# Reading a minibinder's interface with an AraC-family regulator

The surface our binder covers is mostly helical, with a stretch of leucines and aromatic side chains bordered by charged residues. It belongs to an AraC-family transcriptional regulator from Bacteroidales, and the binder is a 94-residue, three-helix miniprotein. Every structure and outcome here is a prediction, untested by experiment.

Target sequence: MNKSNHIRTDEESRRQSEGYTGLLAFKLAQTGRRYNREVVRSILRSILFDYLELMTVVVPTGETSVEGQRKVLFQQFLELLSMRHVKHQPVDTYAQELCVSPGYLTKVSKDLSGKTAMKWIREYTEQDVRYCLTNSDRSVKEICKDLGFPELSFFSKFCRRALGCSPTAYRKKAKASRGQIPNV

Starting binder: DRRRRRRRYVRELLRMVQRVAELMYEIYEEARRRARGDGDDDDDDDELDELRRELRRQRRALDRFFERARDDPEIGDYARELQSMLFAAYAFLA

Co-folded model of the target and the binder:
């Protein structure tokens, strides 16, 4: 039961994966680097775009099924959500940029992922909030503005729902868990 | 301790990246095989179904990892990027 094609394909796939994994491991082990978050994210996005480029050769233009179109729409939504600095926007904003109705975007999101478009927006916003409260020295008020909340009261409500506590309490707990900031 | 926990998250993340990259390449090879018209049959539908099942397994594993890694938001950001990669791979298998 020798499948020579699978053996050759597995070998190339293994080599490529080891290359990406080695570079990521190297960057993730570094500390005190100002731009390592951006570098790691860029490596991960490079893997994605290498794949998308390969797929342009084998996917027939103009013959994408309805289900395939829905899956592409959802991937584009997540990519847009990942790239946007101020993620906390109405579903309508994202739907307009994707040239679909908000209802359709929400239905596609729910069908493919189990989560509505609104829930995805909230989860990405929550991740940004956690990151900023943990990894910056900016005031809670500055973070609130940077992330697109109109008032501190709205931001505080968001944090209590998403984090289980106020932004100030979260920051205190998160920094205590990380211990002291290293002198390097 | 916190450094040990982060090292564990990093190892788990790296294993997931490798597995997803391998899976994306397997999907590409299957797509390329079909585009060449290599004479295939019912076996092609079985291969696609297996790839779909593996993608769902990876998606669920990544969701669980993300929940565990919430206490490290930097790792959480990287898990979100990997999640986007999984949905891009899934889009082809429509």
């Amino acid at each position: 039961m020798n499948k020579s094609n699978h053996i050759r394909t597995d070998e190339e796939s293994r080599r490529q994966s080891e290359g990406y994994t080695g570079l990521l491991a190297f960057k993730l082990a570094q500390t005190g680097r100002r731009y390592n978050r951006e570098v790691v994210r860029s490596i991960l996005r490079s893997i994605l775009f290498d794949y998308l480029e390969l797929m342009t050769v084998v996917v027939p233009t103009g013959e994408t099924s309805v289900e395939g179109q829905r899956k592409v729409l959802f991937q584009q939504f997540l990519e847009l959500l990942s790239m946007r600095h101020v993620k906390h926007q109405p579903v309508d904003t994202y739907a307009q940029e994707l040239c679909v109705s908000p209802g359709y975007l929400t239905k596609v999101s729910k069908d493919l992922s189990g989560k509505t478009a609104m829930k995805w927006i909230r989860e990405y916003t929550e991740q940004d909030v956690r990151y900023c409260l943990t990894n910056s020295d900016r005031s809670v008020k500055e973070i609130c503005k940077d992330l697109g909340f109109p008032e501190l009261s709205f931001f505080s409500k968001f944090c209590r729902r998403a984090l289980g506590c106020s932004p100030t309490a979260y920051r205190k707990k998160a920094k205590a868990s990380r211990g002291q900031i290293p002198n390097v | 301790d916190r450094r040990r926990r982060r090292r564990r998250y990093v190892r788990e993340l790296l294993r997931m990246v490798q597995r997803v990259a391998e899976l994306m390449y397997e999907i590409y090879e299957e797509a390329r095989r079909r585009a060449r018209g290599d004479g295939d049959d019912d076996d092609d539908d079985d291969e696609l179904d297996e790839l779909r099942r593996e993608l769902r397994r990876q998606r669920r594993a990544l969701d669980r990892f993300f929940e565990r890694a919430r206490d490290d938001p930097e790792i959480g950001d990287y898990a979100r990027e990997l999640q986007s990669m999984l949905f891009a791979a899934y889009a082809f298998l429509a």

Mutations are always in the binder. Each candidate is built on and compared with the reference, the best design so far, and only an improvement is carried forward.

## 1. V10L/E29A/F87L

Does V10L/E29A/F87L favour binding or disfavour it? The prediction disfavours it. In helix 1, L10 only grazes target L28, where valine packed, and position 29 has no steady contact either way. In helix 3, L87 keeps target F74 but trades L78 and S113 for W120. This candidate alone cannot tell us which mutation matters.

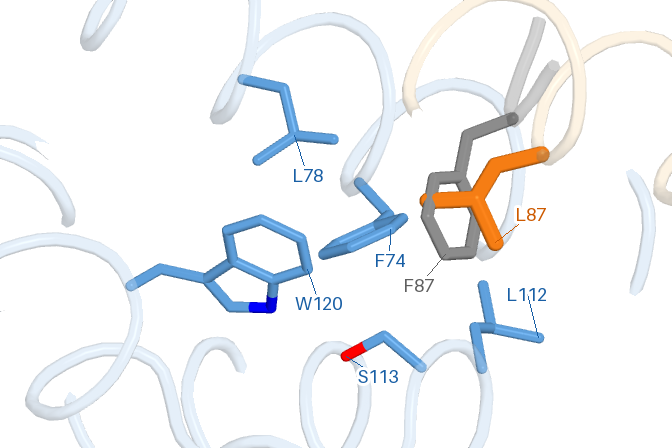
F87L beside target F74, L78, S113 and W120, with the old side chain gray, the new one orange and target residues blue. In every panel, a dashed line is a polar contact in that particular model; the text counts only contacts that most of the models share.

## 2. L14V/P73V/R80M

Which direction does predicted binding move with L14V/P73V/R80M? It stays about flat. The shorter V14 loses target L28, and V73 loses target T134 while keeping its backbone hydrogen bond to Q127. M80 gives up a salt bridge to target E123, but escapes the like charge of K115 and packs on E123, Y124 and Q127. Losses and gains may cancel.

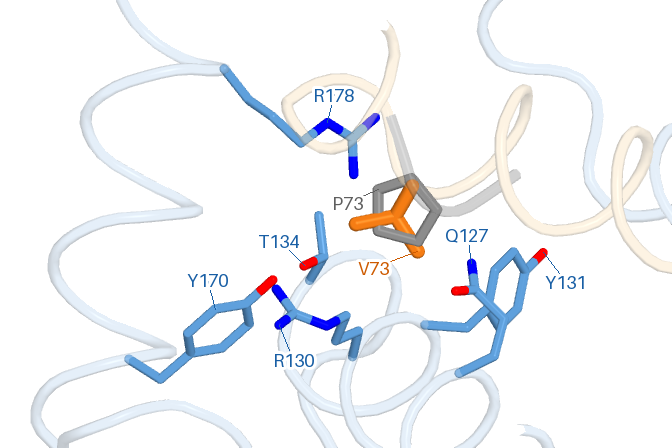
P73V near target Q127, R130, Y131 and T134.

## 3. F87L

If you tried F87L alone, what would you anticipate for binding? The prediction is a decline. Leucine still reaches target F74 and L78, but exchanges S113 for W120, while binder Q83 loses W120. A flat aromatic ring probably fills this site better than a branched chain.

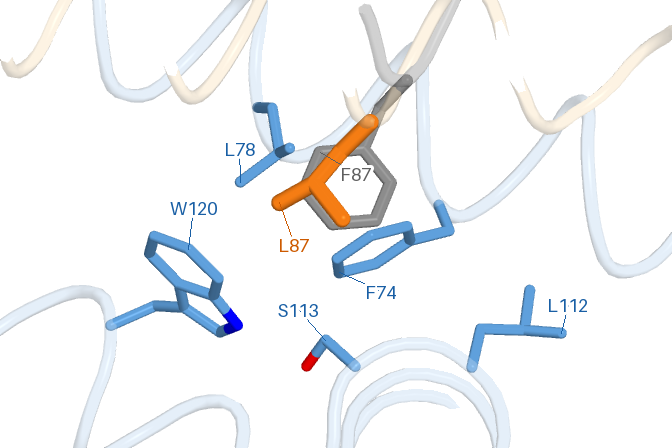
F87L among target F74, L78, S113 and W120.

## 4. F92S

Is binding enhanced by the F92S variant? Yes, it is predicted to be. Near the end of helix 3, phenylalanine lay against target M55 and V59; serine instead hydrogen-bonds to target Y51. Binder D77 also gains a hydrogen bond to target Q127. Perhaps shedding the bulky ring lets the helix settle better. This candidate becomes the reference.

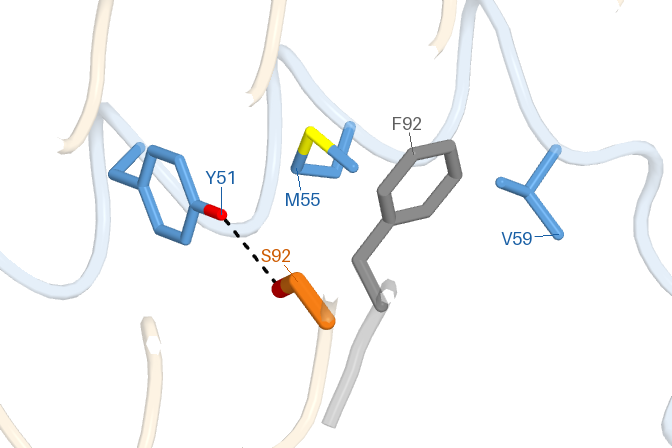
F92S with target Y51, M55 and V59.

## 5. D77Q

How does D77Q change predicted affinity? It probably leaves it unchanged. In helix 3, aspartate formed a salt bridge with target R37 and a hydrogen bond to Q127, but sat near the negative D128. Glutamine hydrogen-bonds to R37 and packs on Q127 and Y131. Relief from repulsion may offset the lost bridge.

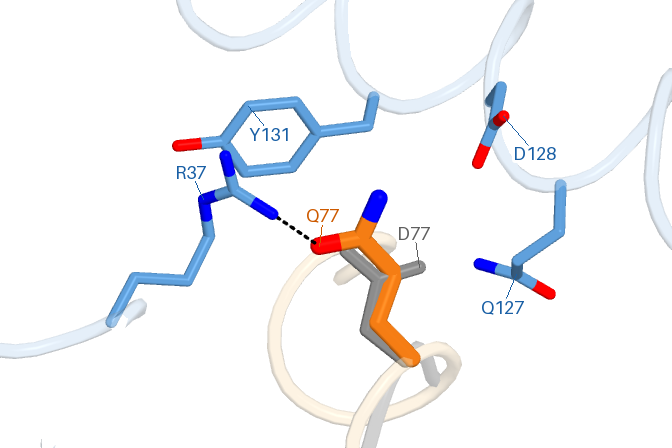
D77Q near target R37, Q127, D128 and Y131.

## 6. R32H/R59E/R70Y

Does R32H/R59E/R70Y favour binding or disfavour it? It is predicted to disfavour it strongly. In the reference, R32 of helix 1 packs on target I7 and V58, R59 of helix 2 brushes target S113, and R70 in a loop sits near target R130. The candidate cannot be placed reliably on the target, so no new contacts explain the drop.

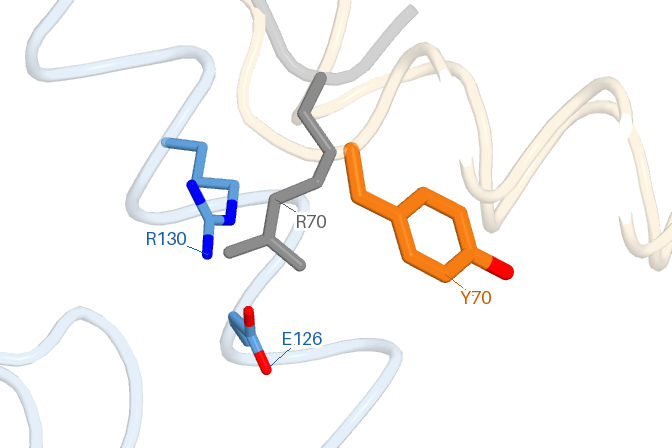
R70Y near target E126 and R130, with the variant laid onto the earlier pose.

## 7. D63E/S84R/A91L

Which way does predicted binding move with D63E/S84R/A91L? Upward. Position 63 in helix 2 has no steady contact before or after. In helix 3, S84 hardly reached the target, whereas R84 packs on target L48, E79 and S82 and forms a salt bridge with E79, despite the nearby positive R45. L91 keeps target K71 and adds L112.

The longer helix 3 side chains plausibly fill unused space, though none is tested alone. All three mutations join F92S in the reference.

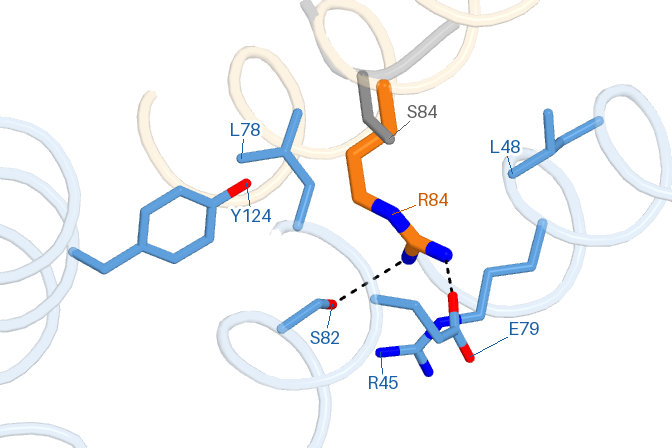
S84R among target R45, L48, E79 and S82.

## 8. E29A

What would you anticipate for binding from E29A alone? Essentially no change is predicted. This helix 1 glutamate sits near the like charge of target D10, and alanine makes no steady contact. Any repulsion removed seems too weak to matter.

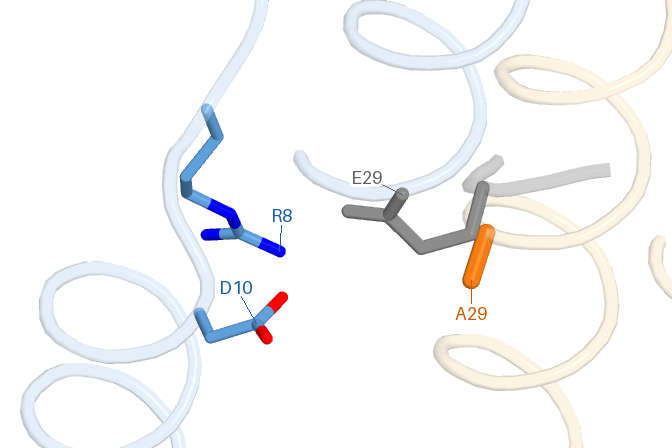
E29A near target R8 and D10.

## 9. I27A

Is binding enhanced by I27A? No, it is modelled as essentially unaltered. The helix 1 isoleucine only skims target Y51 and M55, and alanine still skims Y51, so there was probably little to lose.

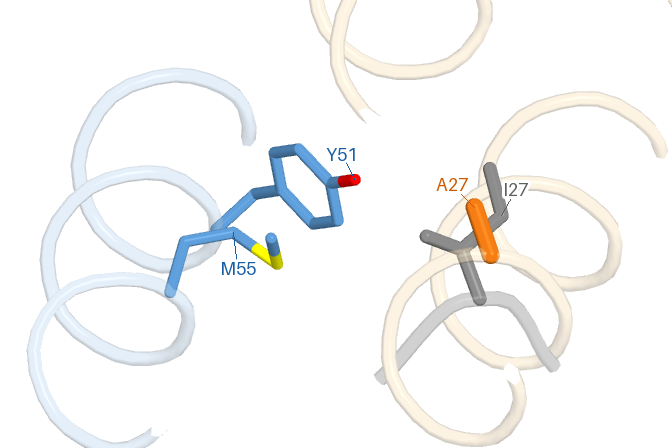
I27A beside target Y51 and M55.

## 10. Y25R

How does Y25R change affinity? By the prediction, hardly at all. In helix 1, tyrosine hydrogen-bonds to the side chain and backbone of target D10 and packs on D10 and S13. Arginine loses those bonds and lies along target S13 and R14. The bonds appear dispensable, at least with this replacement.

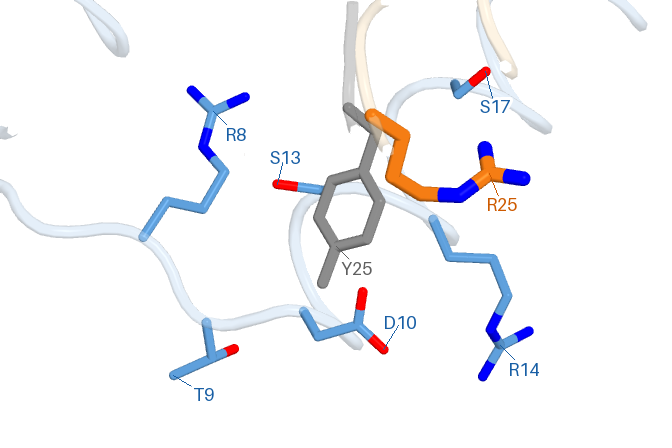
Y25R near target D10, S13 and R14.

## 11. Q83E

Does Q83E favour predicted binding or disfavour it? Neither, it seems. Glutamine and glutamate are nearly the same shape, and both rest against target W120 from helix 3. The added charge finds no partner.

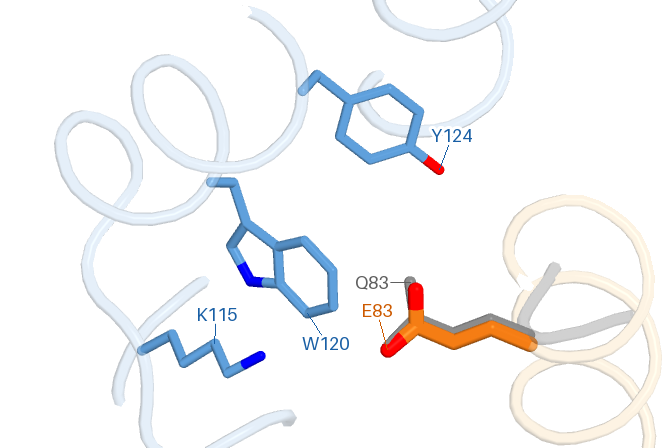
Q83E beside target K115, W120 and Y124.

## 12. Y78V

Where does predicted binding go with Y78V? Downward. From helix 3, tyrosine spans target L28, R37, V40, R41 and L44, while valine reaches only the leucines. Binder L14 also loses target L28, and binder E81 its packing on target R41. The large ring likely fills a space that valine leaves open.

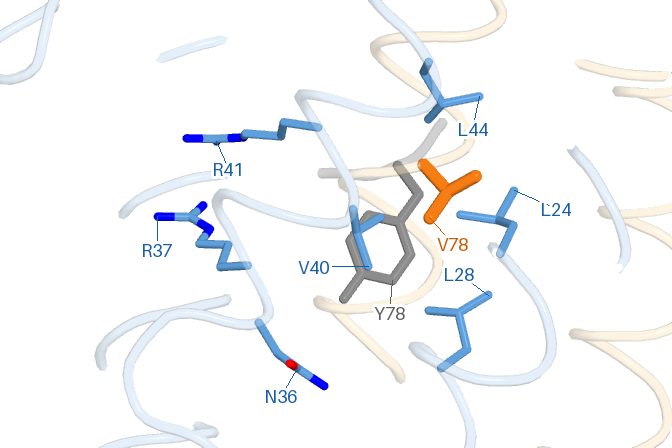
Y78V among target L28, R37, V40, R41 and L44.

## 13. R70N/D77Q/F87Y

If you tried R70N/D77Q/F87Y, what would you expect of binding? The prediction stays about level. N70 loses both a salt bridge to target E126 and the like-charge pairing with R130. Q77 again hydrogen-bonds to target R37. Y87 keeps phenylalanine's contacts with target F74, L78, S113 and W120, consistent with a preference for an aromatic ring.

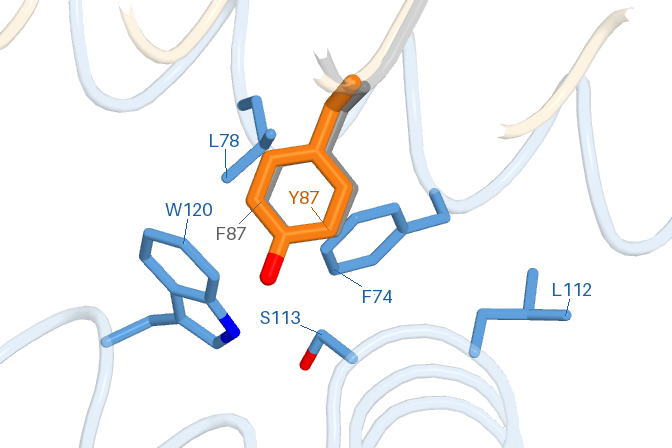
F87Y among target F74, L78, S113 and W120.

## 14. Q18E

Does Q18E enhance binding? No, the prediction is much the same. In helix 1, glutamate packs on target T21, which glutamine only brushed. Threonine offers no opposite charge, which may be why the closer contact earns nothing.

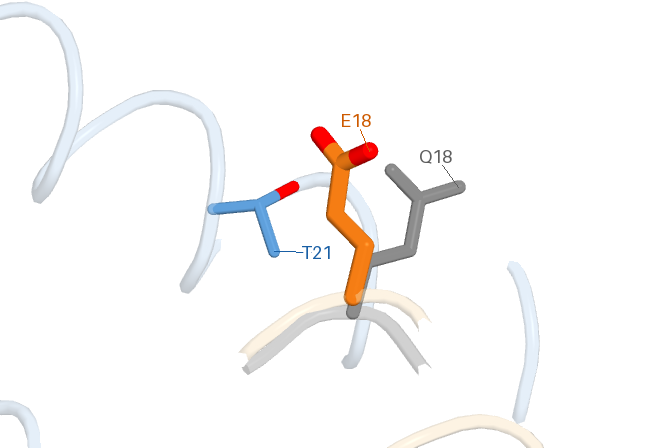
Q18E beside target T21.

## 15. E63L/R70E/A89Y

How does E63L/R70E/A89Y change affinity? It is predicted to lower it sharply. The binder adopts a different pose. Position 63 still has no steady contact, and E70 loses arginine's salt bridge to target E126. In helix 3, A89 just touched target Y51, whereas Y89 packs on target F49. Tyrosine may not fit the original pose, or the charge reversal may unsettle it; we cannot separate these.

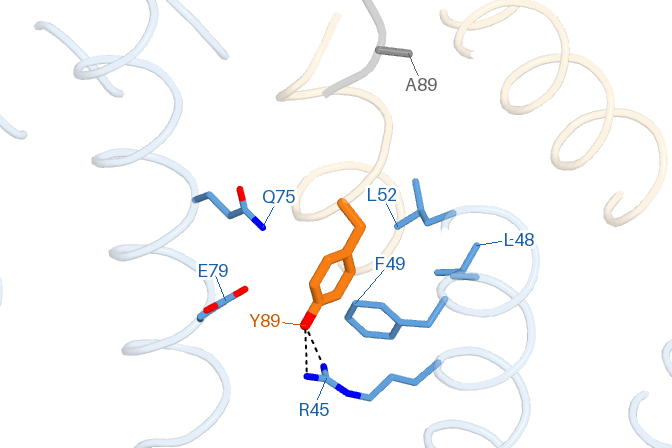
A89Y near target L48, F49 and L52, with the old binder laid onto the new pose.

## 16. Y25L/A31V/M85F

Does Y25L/A31V/M85F favour binding or disfavour it? It disfavours it, as modelled. L25 loses the hydrogen bonds to target D10, but so did R25 without evident cost. V31 packs more closely on target M55 and V58, and F85 adds target L44 to I47 and L48. Meanwhile binder V17 loses L44. Crowding is possible, but the contacts single out no cause.

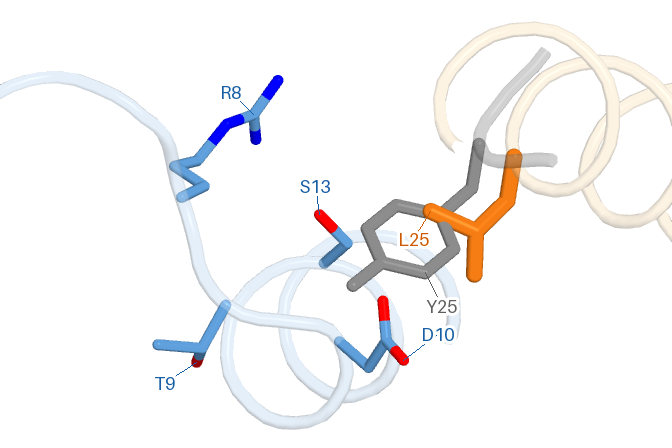
Y25L near target D10 and S13.

## 17. L13Y/L14K/P73A

Which direction does predicted binding take with L13Y/L14K/P73A? Steeply downward. In helix 1, Y13 packs on target L28, which leucine only grazed, and K14 keeps target A25 and L28 but loses L24. A73 retains proline's contacts. A charge on this hydrophobic patch is a plausible cause, since valine was tolerated at position 14, but the bulkier Y13 or the lost proline could contribute.

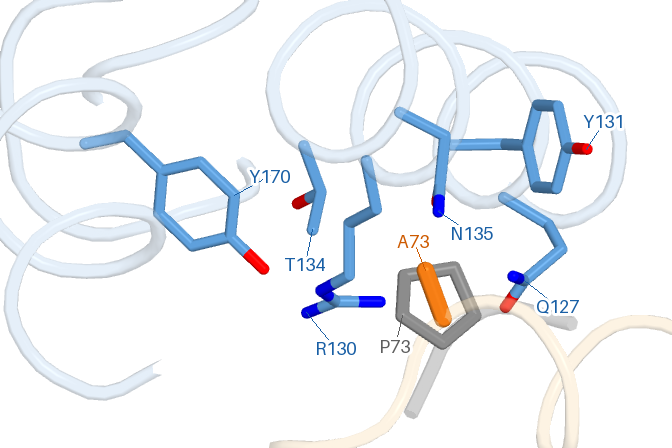
P73A near target Q127, R130, Y131 and T134.

## What this target wants

The best design is candidate 7, carrying D63E/S84R/A91L/F92S. It is predicted to bind far better than the start, with a confidently modelled interface.

Final binder: DRRRRRRRYVRELLRMVQRVAELMYEIYEEARRRARGDGDDDDDDDELDELRRELRRQRRALERFFERARDDPEIGDYARELQRMLFAAYLSLA

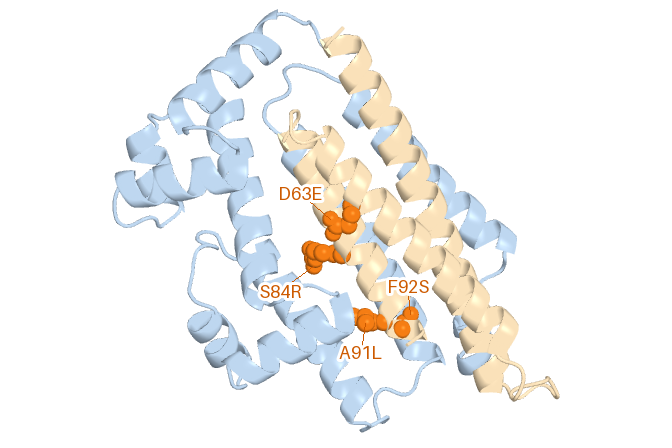
The final complex, with the target pale blue, the binder pale orange and side chains that differ from the start as orange spheres.

The predictions favour an interface carried largely by binder helix 3. They support a large ring at position 78, against target L28, V40 and L44, and an aromatic at 87, against target F74, L78 and W120. Position 92 does better with a small serine bonding to target Y51 than with phenylalanine. Arginine at 84, paired with target E79, and leucine at 91, reaching target L112, are favoured as part of a set. Binder E81 bridges to target R41 and R45, though it is never varied.

Helix 1 adds packing through L14 and the untested M24 and Y28, and position 14 is probably best kept hydrophobic. Binder positions 18, 25, 27, 29, 77 and 83 each accept a single mutation with little predicted effect.

The clearest things to avoid are valine at 78 and leucine at 87. With less certainty, since they come in combinations, the predictions also warn against a charge at 14, bulk at 89 and removing the arginines at 32, 59 and 70 together.